# Designing a nanobody against a CBS domain-containing protein

The target was a CBS domain-containing protein from *Cupriavidus*.

Target sequence: MGRLTTNTDEARHVLKITQGMPLFGIVLIRMKDGTVLDGVIRRSDIRHRAASETDQAPAGYSASFTVETRARELVTIDVLDVHAVANAWSEFKGEYARLGMVSIADLPPPSANGWSTARWK

Starting nanobody, numbered sequentially along the chain: QVQLVESGGGLVQPGGSLRLSCVASGFTSSDNFMNWFRQAPGKEREFVAGVISGTGATYYADSVKGRFTVSRDDAKNTVYLQMNSLKPEDTGVYYCKRLDFWTNDELWGQGTQVTVSS

In silico complex, binder last:
């Protein structure tokens, strides 16, 4: 679950990352702390959250996504911790197919929305 | 204007070595993933090796692990591919590709021919 954005710059960042992220497939992720990981997109979640009088919190966005790494580990990432995401399908499809995590013969399904939870073999 | 220029290809005998270079120029962003791909005649272009700016993390296709080494010199904006123990199946055109993390743009070089033949 992603942290709620607290200002306009954070909200723009979340929207840029989520709109620029590949809908499905393999991604390379550079985190704000400088670390890098790659994985198959398995799940994504973006939510607009209303202001809360109880918490005295403004409205904002909360976004996260989950990748499955080459070690078959599910890693959930808060978009606020992400510097950038790149489509790495052409680089990594061979390795991930060999590991049984995606299928080259079945190209990633086309999707009209950017947050489809497509299954990859 | 932005460019990737590959060099270092040639004809070599099986078991030989080559070092490819890819010089990047004109880019304003340093946050990138620099990759080598290759394409044999009649086949699809395939990933060979890559290296990420900053951490310097490297990635290799299984077919080249232990034989090829990718590295970068950020001061020269250059990426290298050291190819050792070359085999006839390594024959092909080797392309440099730059993936910009900020814009998600890709750019390809023109390619350099590598031929491994006895």
């Amino acid at each position: 679950m992603g942290r709620l954005t607290t200002n306009t710059d954070e909200a723009r960042h979340v929207l840029k990352i989520t709109q620029g992220m590949p809908l499905f497939g393999i991604v390379l992720i550079r985190m704000k702390d400088g670390t890098v990981l790659d994985g198959v997109i398995r799940r994504s979640d973006i939510r607009h959250r209303a202001a809360s009088e109880t918490d005295q919190a403004p409205a904002g966005y909360s976004a996260s996504f989950t990748v499955e790494t080459r070690a078959r580990e599910l890693v959930t990432i808060d978009v606020l911790d992400v510097h950038a995401v790149a489509n790495a399908w052409s680089e990594f499809k061979g390795e991930y197919a060999r590991l049984g995590m995606v299928s080259i013969a079945d190209l990633p399904p086309p999707s009209a929305n950017g947050w489809s939870t497509a299954r990859w073999k | 204007q932005v460019q990737l220029v590959e060099s270092g290809g040639g004809l070599v005998q099986p078991g030989g070595s080559l070092r490819l270079s890819c010089v990047a120029s004109g880019f304003t962003s340093s946050d990138n993933f620099m990759n080598w791909f290759r394409q044999a005649p009649g086949k699809e272009r395939e990933f060979v090796a890559g290296v990420i700016s900053g951490t310097g993390a490297t990635y290799y296709a299984d077919s080249v692990k232990g034989r090829f080494t990718v590295s970068r010199d950020d001061a020269k904006n250059t990426v290298y591919l050291q190819m050792n123990s070359l085999k006839p199946e390594d024959t092909g055109v080797y392309y440099c590709k730059r993936l910009d993390f900020w814009t998600n743009d890709e750019l390809w070089g023109q390619g350099t021919q590598v031929t491994v033949s006895s």

All structures and binding effects here are computed predictions, and none has been tested by experiment.

## CDR1 and CDR2 at the target's L28 and V36

We began with the binder edits F33Y and I52P. In the parent, our starting design, F33 lay against the target's L28, E91 and F92, and I52 against its L28 and V36. Predicted binding was far weaker. The model could not place this binder reliably; a buried hydroxyl or a proline distorting CDR2 may have been responsible.

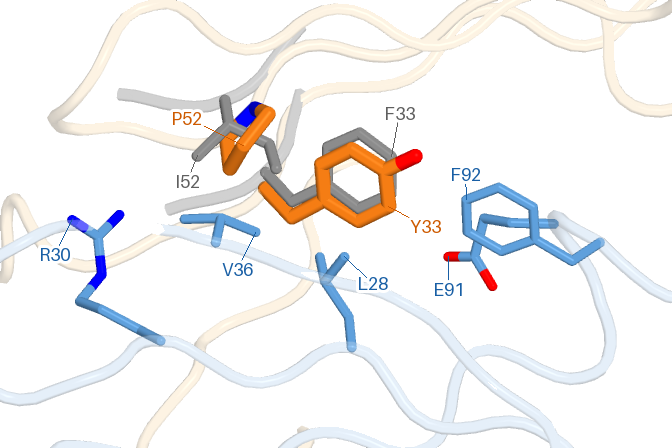
F33Y and I52P near the target's L28, V36 and F92, with old side chains gray, new ones orange and target residues blue. Each close-up shows one of several predicted models, with close polar atoms joined by dashes; the discussion ignores those that don't recur across predictions.

Next came I52M and T55V, where I52 touched the target's L28 and V36 and T55 grazed its G34 and V36. The pair was predicted to be tolerated, with about the same binding, and the parent stayed. Both replacements kept those contacts, suggesting some latitude for nonpolar side chains here.

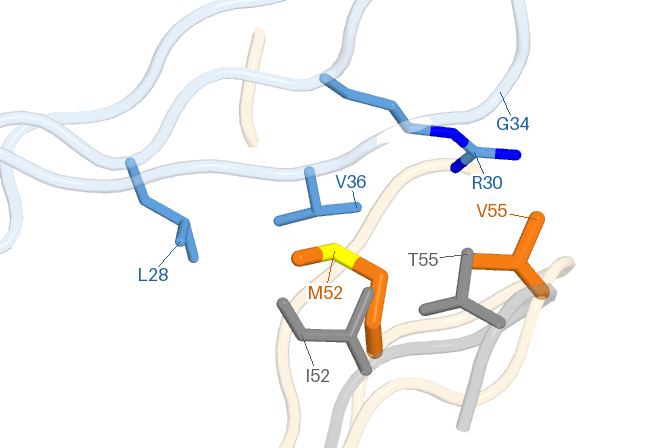
I52M and T55V beside the target's L28, G34 and V36.

T55F and N104F replaced that lightly touching threonine and an asparagine hydrogen-bonded to the target's V85 backbone. The predicted loss was large. F55 met the target's G34, and F104 its G20, V85 and A86, but the hydrogen bond was gone. Bulky rings may suit these edges poorly.

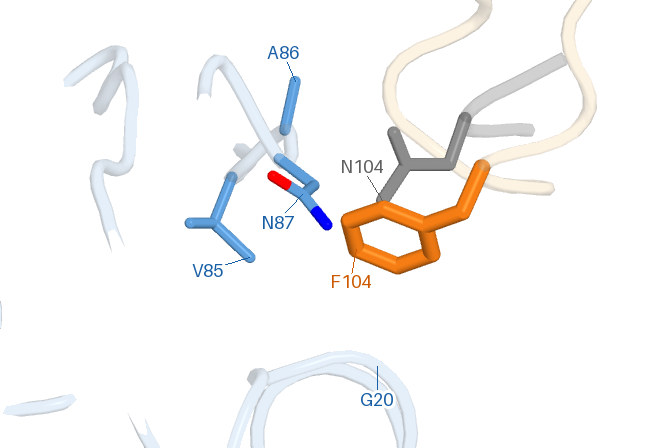
N104F near the target's G20, V85 and A86.

F33L, paired with T55V, changed the ring that spanned the target's L28, E91 and F92. This design was predicted to bind more weakly. L33 reached only L28, and V55 brushed the target's R30. Since T55V had been tolerated in another pairing, the missing ring was the likelier cause.

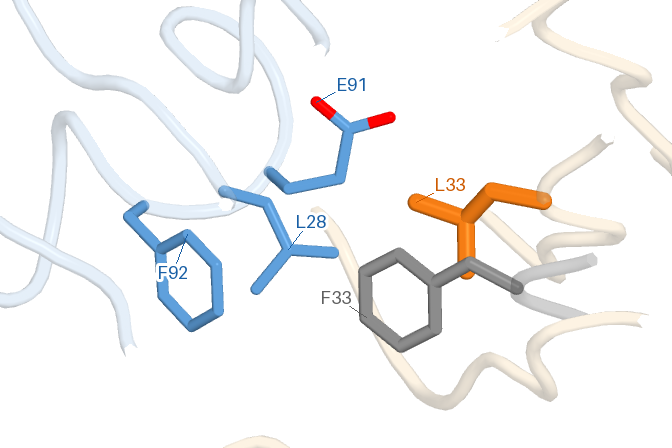
F33L with the target's L28, E91 and F92.

## CDR2 and CDR3 along the target's strands

I52V trimmed the side chain touching the target's L28 and V36, while W102D replaced a tryptophan resting on its H83. The combination was predicted to be advantageous and became the parent. V52 kept V36, and D102 hydrogen-bonded to H83 and, through a backbone contact, to the target's K16. An acid plausibly suits those polar neighbors, though either edit could have contributed.

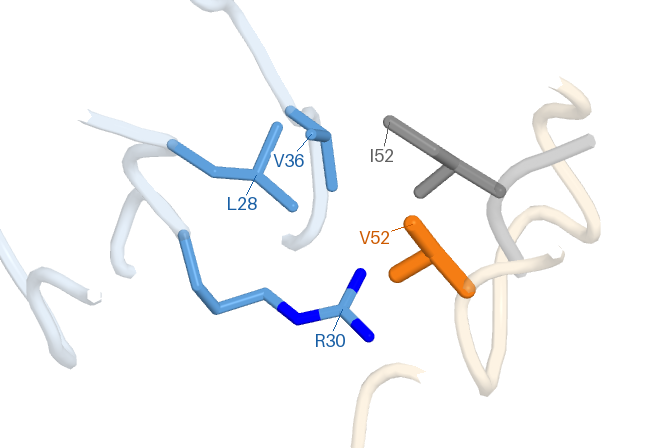
I52V beside the target's L28, R30 and V36.

Y59G and D102N then altered a ring lying against the target's L28 and F92, and the aspartate bonded to its K16 and H83. Predicted binding was much weaker. G59 made no lasting contact and N102 only skimmed K16, so lost hydrophobic cover and lost hydrogen bonds probably both mattered.

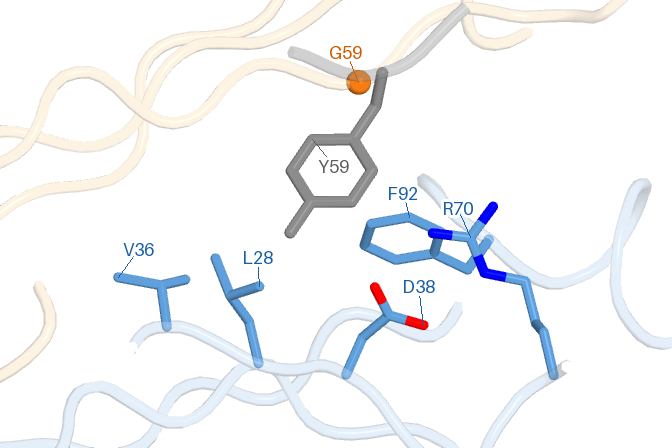
Y59G near the target's L28, V36 and F92.

With F33I and N104F, we changed the ring on the target's L28, E91 and F92, and an asparagine that now just brushed its G20, V85 and A86. This was predicted to be severely damaging. No dependable binding arrangement emerged, so contacts could not explain it, although both positions had featured in earlier losses.

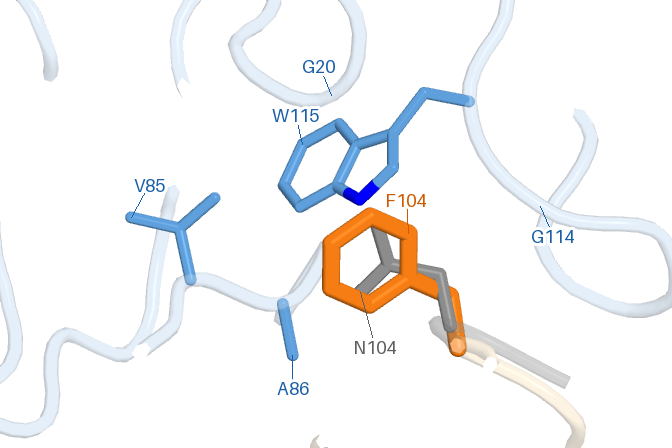
N104F near the target's G20, V85 and A86.

The next design combined V52M, G54N and F101W. On the target, V52 touched V36, G54 grazed R30, and F101 covered L28, R30, A84 and A86. The result was a predicted loss. M52 added L28, N54 bonded to the target's G34 backbone, and W101 kept the old partners. However, the binder's F33 left E91 and F92, and its S53 lost a backbone bond to R30, perhaps because the added bulk shifted the binder.

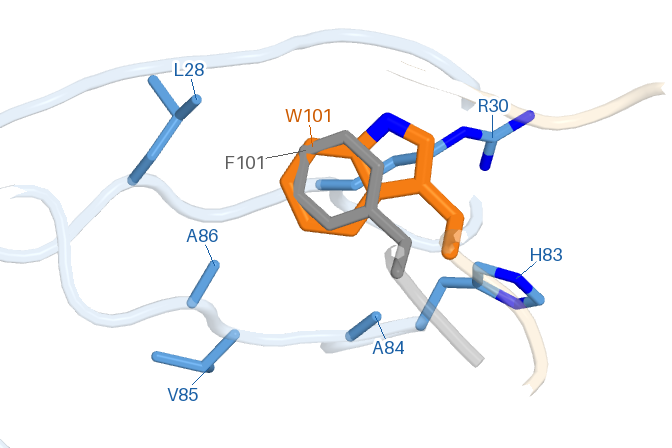
F101W against the target's L28, R30, A84 and A86.

S53R and E106R replaced a serine hydrogen-bonded to the target's R30 and a glutamate with no steady partner. The binder was predicted to bind far more weakly. R106 reached the target's N87 backbone, but R53 kept only the backbone bond to R30, and the binder's N35 lost its bond to the target's E91. Putting an arginine beside R30 may have introduced repulsion.

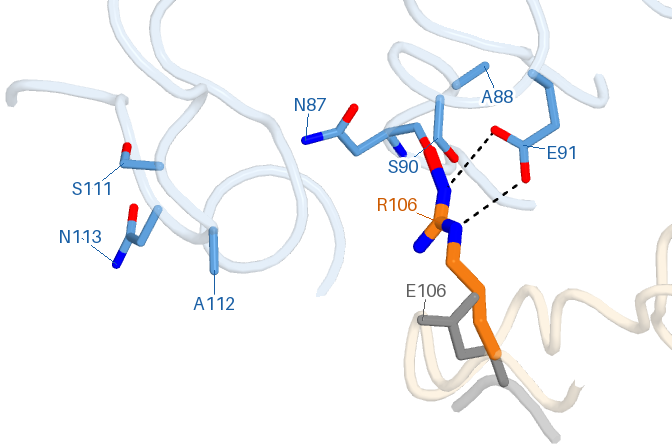
E106R near the target's N87, A88 and S90.

## Around the target's R30 and E91

N35R, T55E and Y59W came together. N35 had hydrogen-bonded to the target's E91, T55 had skirted its R30 and G34 to V36, and Y59 had covered its L28 and F92. A large predicted loss followed. R35 formed a salt bridge with E91, W59 added the target's V36 and a bond to D38, and E55 remained peripheral. Yet the binder's F33 lost E91 and F92, and its F37 lost the target's S90. The longer side chains probably disturbed the existing fit.

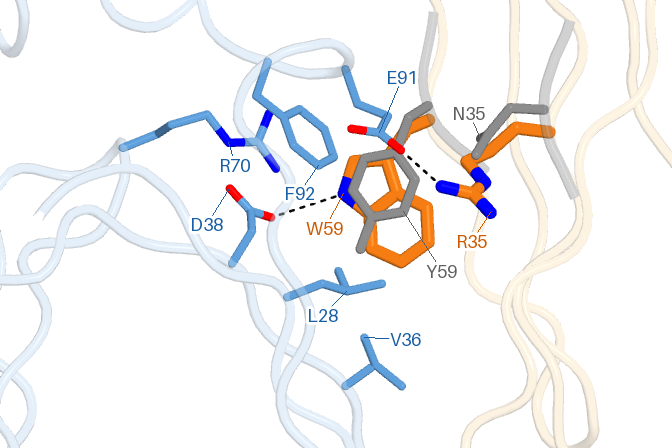
Y59W and N35R with the target's L28, D38, E91 and F92.

F33Y returned with S53G, changing the ring on the target's L28, E91 and F92 and the serine bonded to its R30. Binding was predicted to be far weaker. Y33 retained only L28, and G53 only the backbone bond. The edits added one hydroxyl and removed another, and either may have been costly.

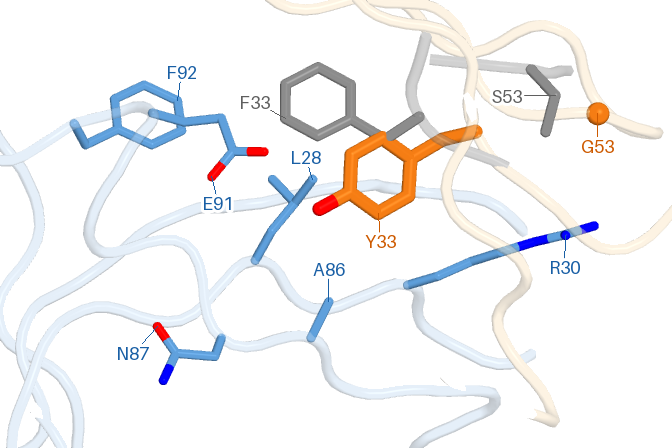
F33Y and S53G near the target's L28, R30, E91 and F92.

S30G changed a binder residue without steady contacts, and V52T changed the valine on the target's V36. The pair was predicted to be damaging. G30 still had no partner, while T52 only brushed the target's L28, R30 and V36. Threonine resembles valine in shape, so its polarity may have suited this hydrophobic spot poorly.

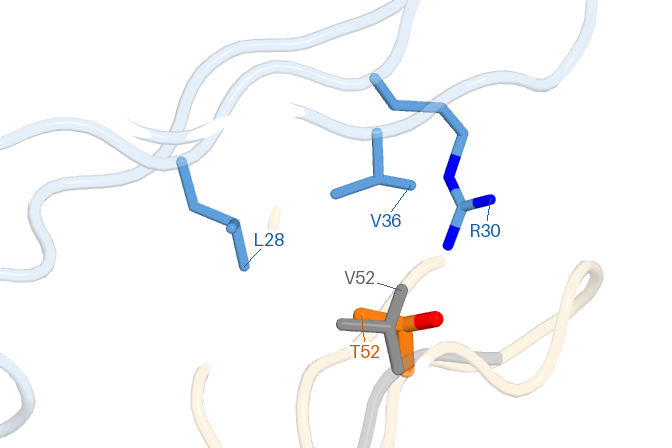
V52T beside the target's L28, R30 and V36.

## The target's V85 to F92 stretch and nearby sites

T55N and L99Y edited two light contacts, T55 near the target's R30 and G34 to V36, and L99 near its A86 and N87. They brought a predicted gain, and this design became the parent. N55 only grazed G34, but Y99 lay on A86 and hydrogen-bonded to the target's V85 backbone. A ring with a polar tip was the likelier contributor, even though the binder's F101 lost the target's L28 and A86.

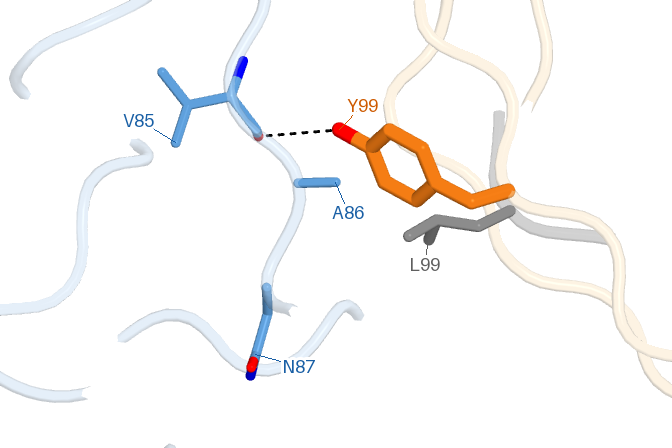
L99Y with the target's V85, A86 and N87.

We then tried F33I, K97E and Y99W. On the target, F33 touched L28, E91 and F92, K97 bonded to S90 and formed a salt bridge with E91, and Y99 held V85 and A86. The predicted loss was severe, and the binder's placement was uncertain. Reversing a charge beside E91 could have been repulsive, but the other edits also removed interacting groups.

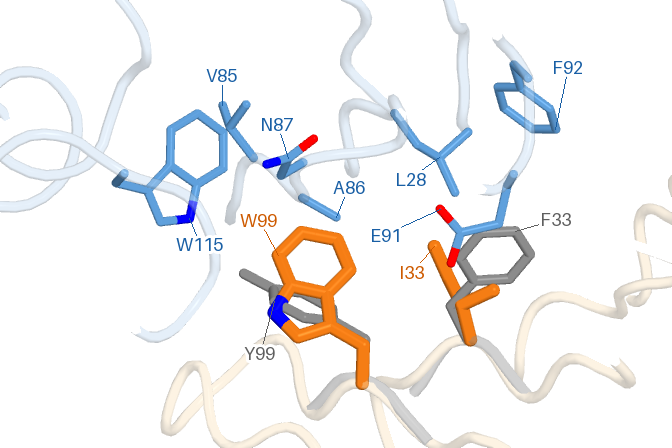
Y99W and F33I laid onto the parent's pose, near the target's L28, V85, A86 and E91.

F33N and S53E replaced the ring on the target's L28, E91 and F92 and the serine bonded to its R30. This design was predicted to bind much more weakly. N33 scarcely reached L28, and E53 kept the backbone bond without forming a salt bridge to R30. A small polar residue at 33 probably left the hydrophobic patch poorly covered.

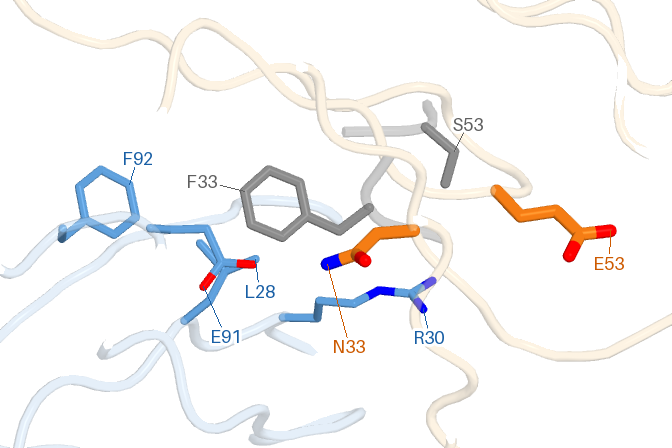
F33N and S53E near the target's L28, R30, E91 and F92.

F33I and F101A changed two rings, one on the target's L28, E91 and F92, the other on its R30 and A84. The pair was predicted to be highly damaging. The model found no reliable complex, possibly because so much nonpolar surface was removed.

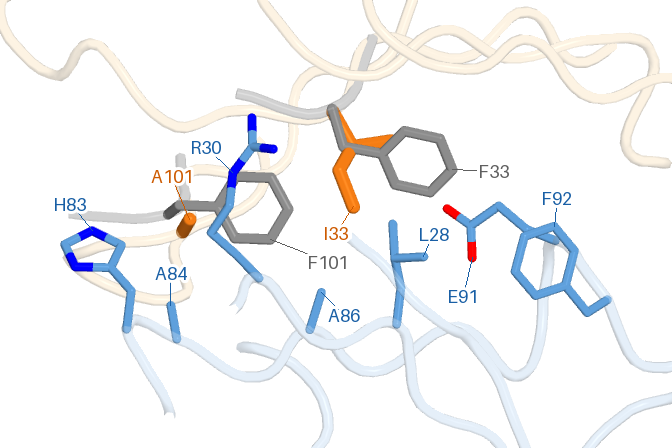
F33I and F101A laid onto the parent's pose, near the target's L28, R30, A84 and F92.

N35Y and S53D edited the hydrogen-bond partners of the target's E91 and R30, respectively. Predicted binding was far weaker, again without a trustworthy pose. Tyrosine may have crowded E91, and aspartate may not have reproduced serine's bonding geometry.

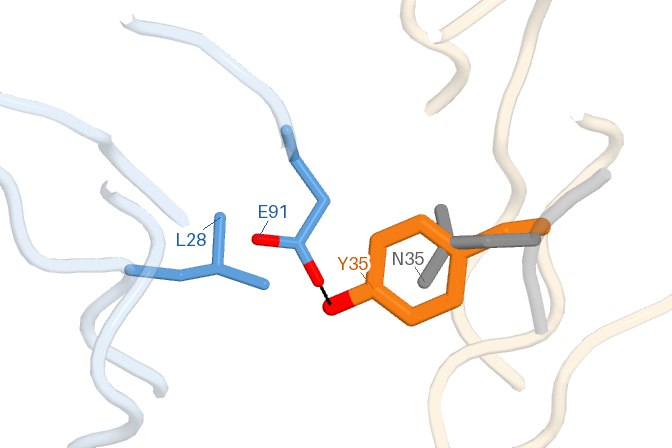
N35Y near the target's L28 and E91.

F33W came with A57T and N104S. F33 lay on the target's L28, E91 and F92, A57 grazed its V36, and N104 brushed its K16 and V85. Predicted binding was stronger, and the edits were kept. W33 held all the old partners and added the target's A86 and A88, T57 settled against V36, and S104 made no steady contact. The binder's E44 also gained a salt bridge to the target's K93. The broader ring probably filled the patch better, although no design isolated it.

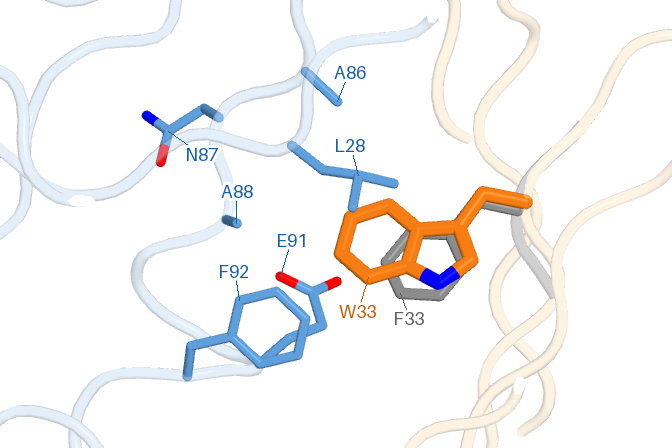
F33W against the target's L28, A86, A88, E91 and F92.

## What this target wants

That last design was the best overall, carrying F33W, I52V, T55N, A57T, L99Y, W102D and N104S. It was predicted to bind far more tightly than the start, with a confidently modeled interface.

Final nanobody: QVQLVESGGGLVQPGGSLRLSCVASGFTSSDNWMNWFRQAPGKEREFVAGVVSGNGTTYYADSVKGRFTVSRDDAKNTVYLQMNSLKPEDTGVYYCKRYDFDTSDELWGQGTQVTVSS

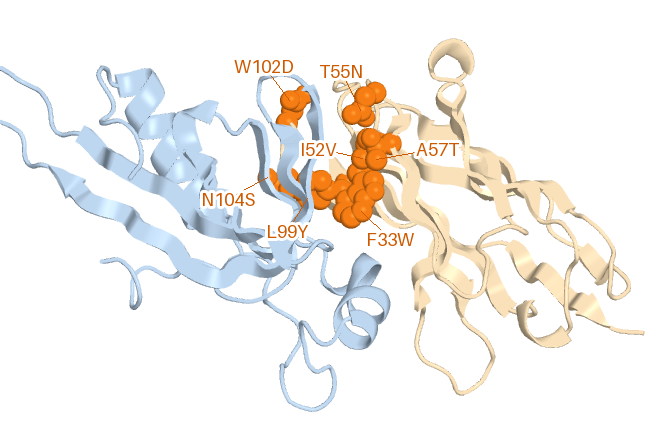
The final complex, with the target pale blue, the binder pale orange and side chains that differ from the start as orange spheres.

The predictions favor aromatic cover over the target's L28, A86 and F92. At binder position 33, that means tryptophan or phenylalanine, supported by Y59 and F101, with framework F37 and F47 against the target's E91. The target's V36 suits a nonpolar side chain such as valine at binder position 52, with T57 alongside.

Around this core, they favor specific polar partners: the binder's D31 and S53 for the target's R30, K97 for E91, Y99 for the V85 backbone, and D102 for K16 and H83. The binder's E44 and D62 add salt bridges to the target's K93 and R98.

Because edits always came in combination, the cautions are inferences. The predictions disfavor tyrosine or non-aromatic residues at binder position 33, bulk at 35, proline or threonine at 52, replacing S53, phenylalanine at 104, and stripping the rings from 59 or 101. New contacts tended not to pay when the ring at 33 lost its hold on the target's E91 and F92.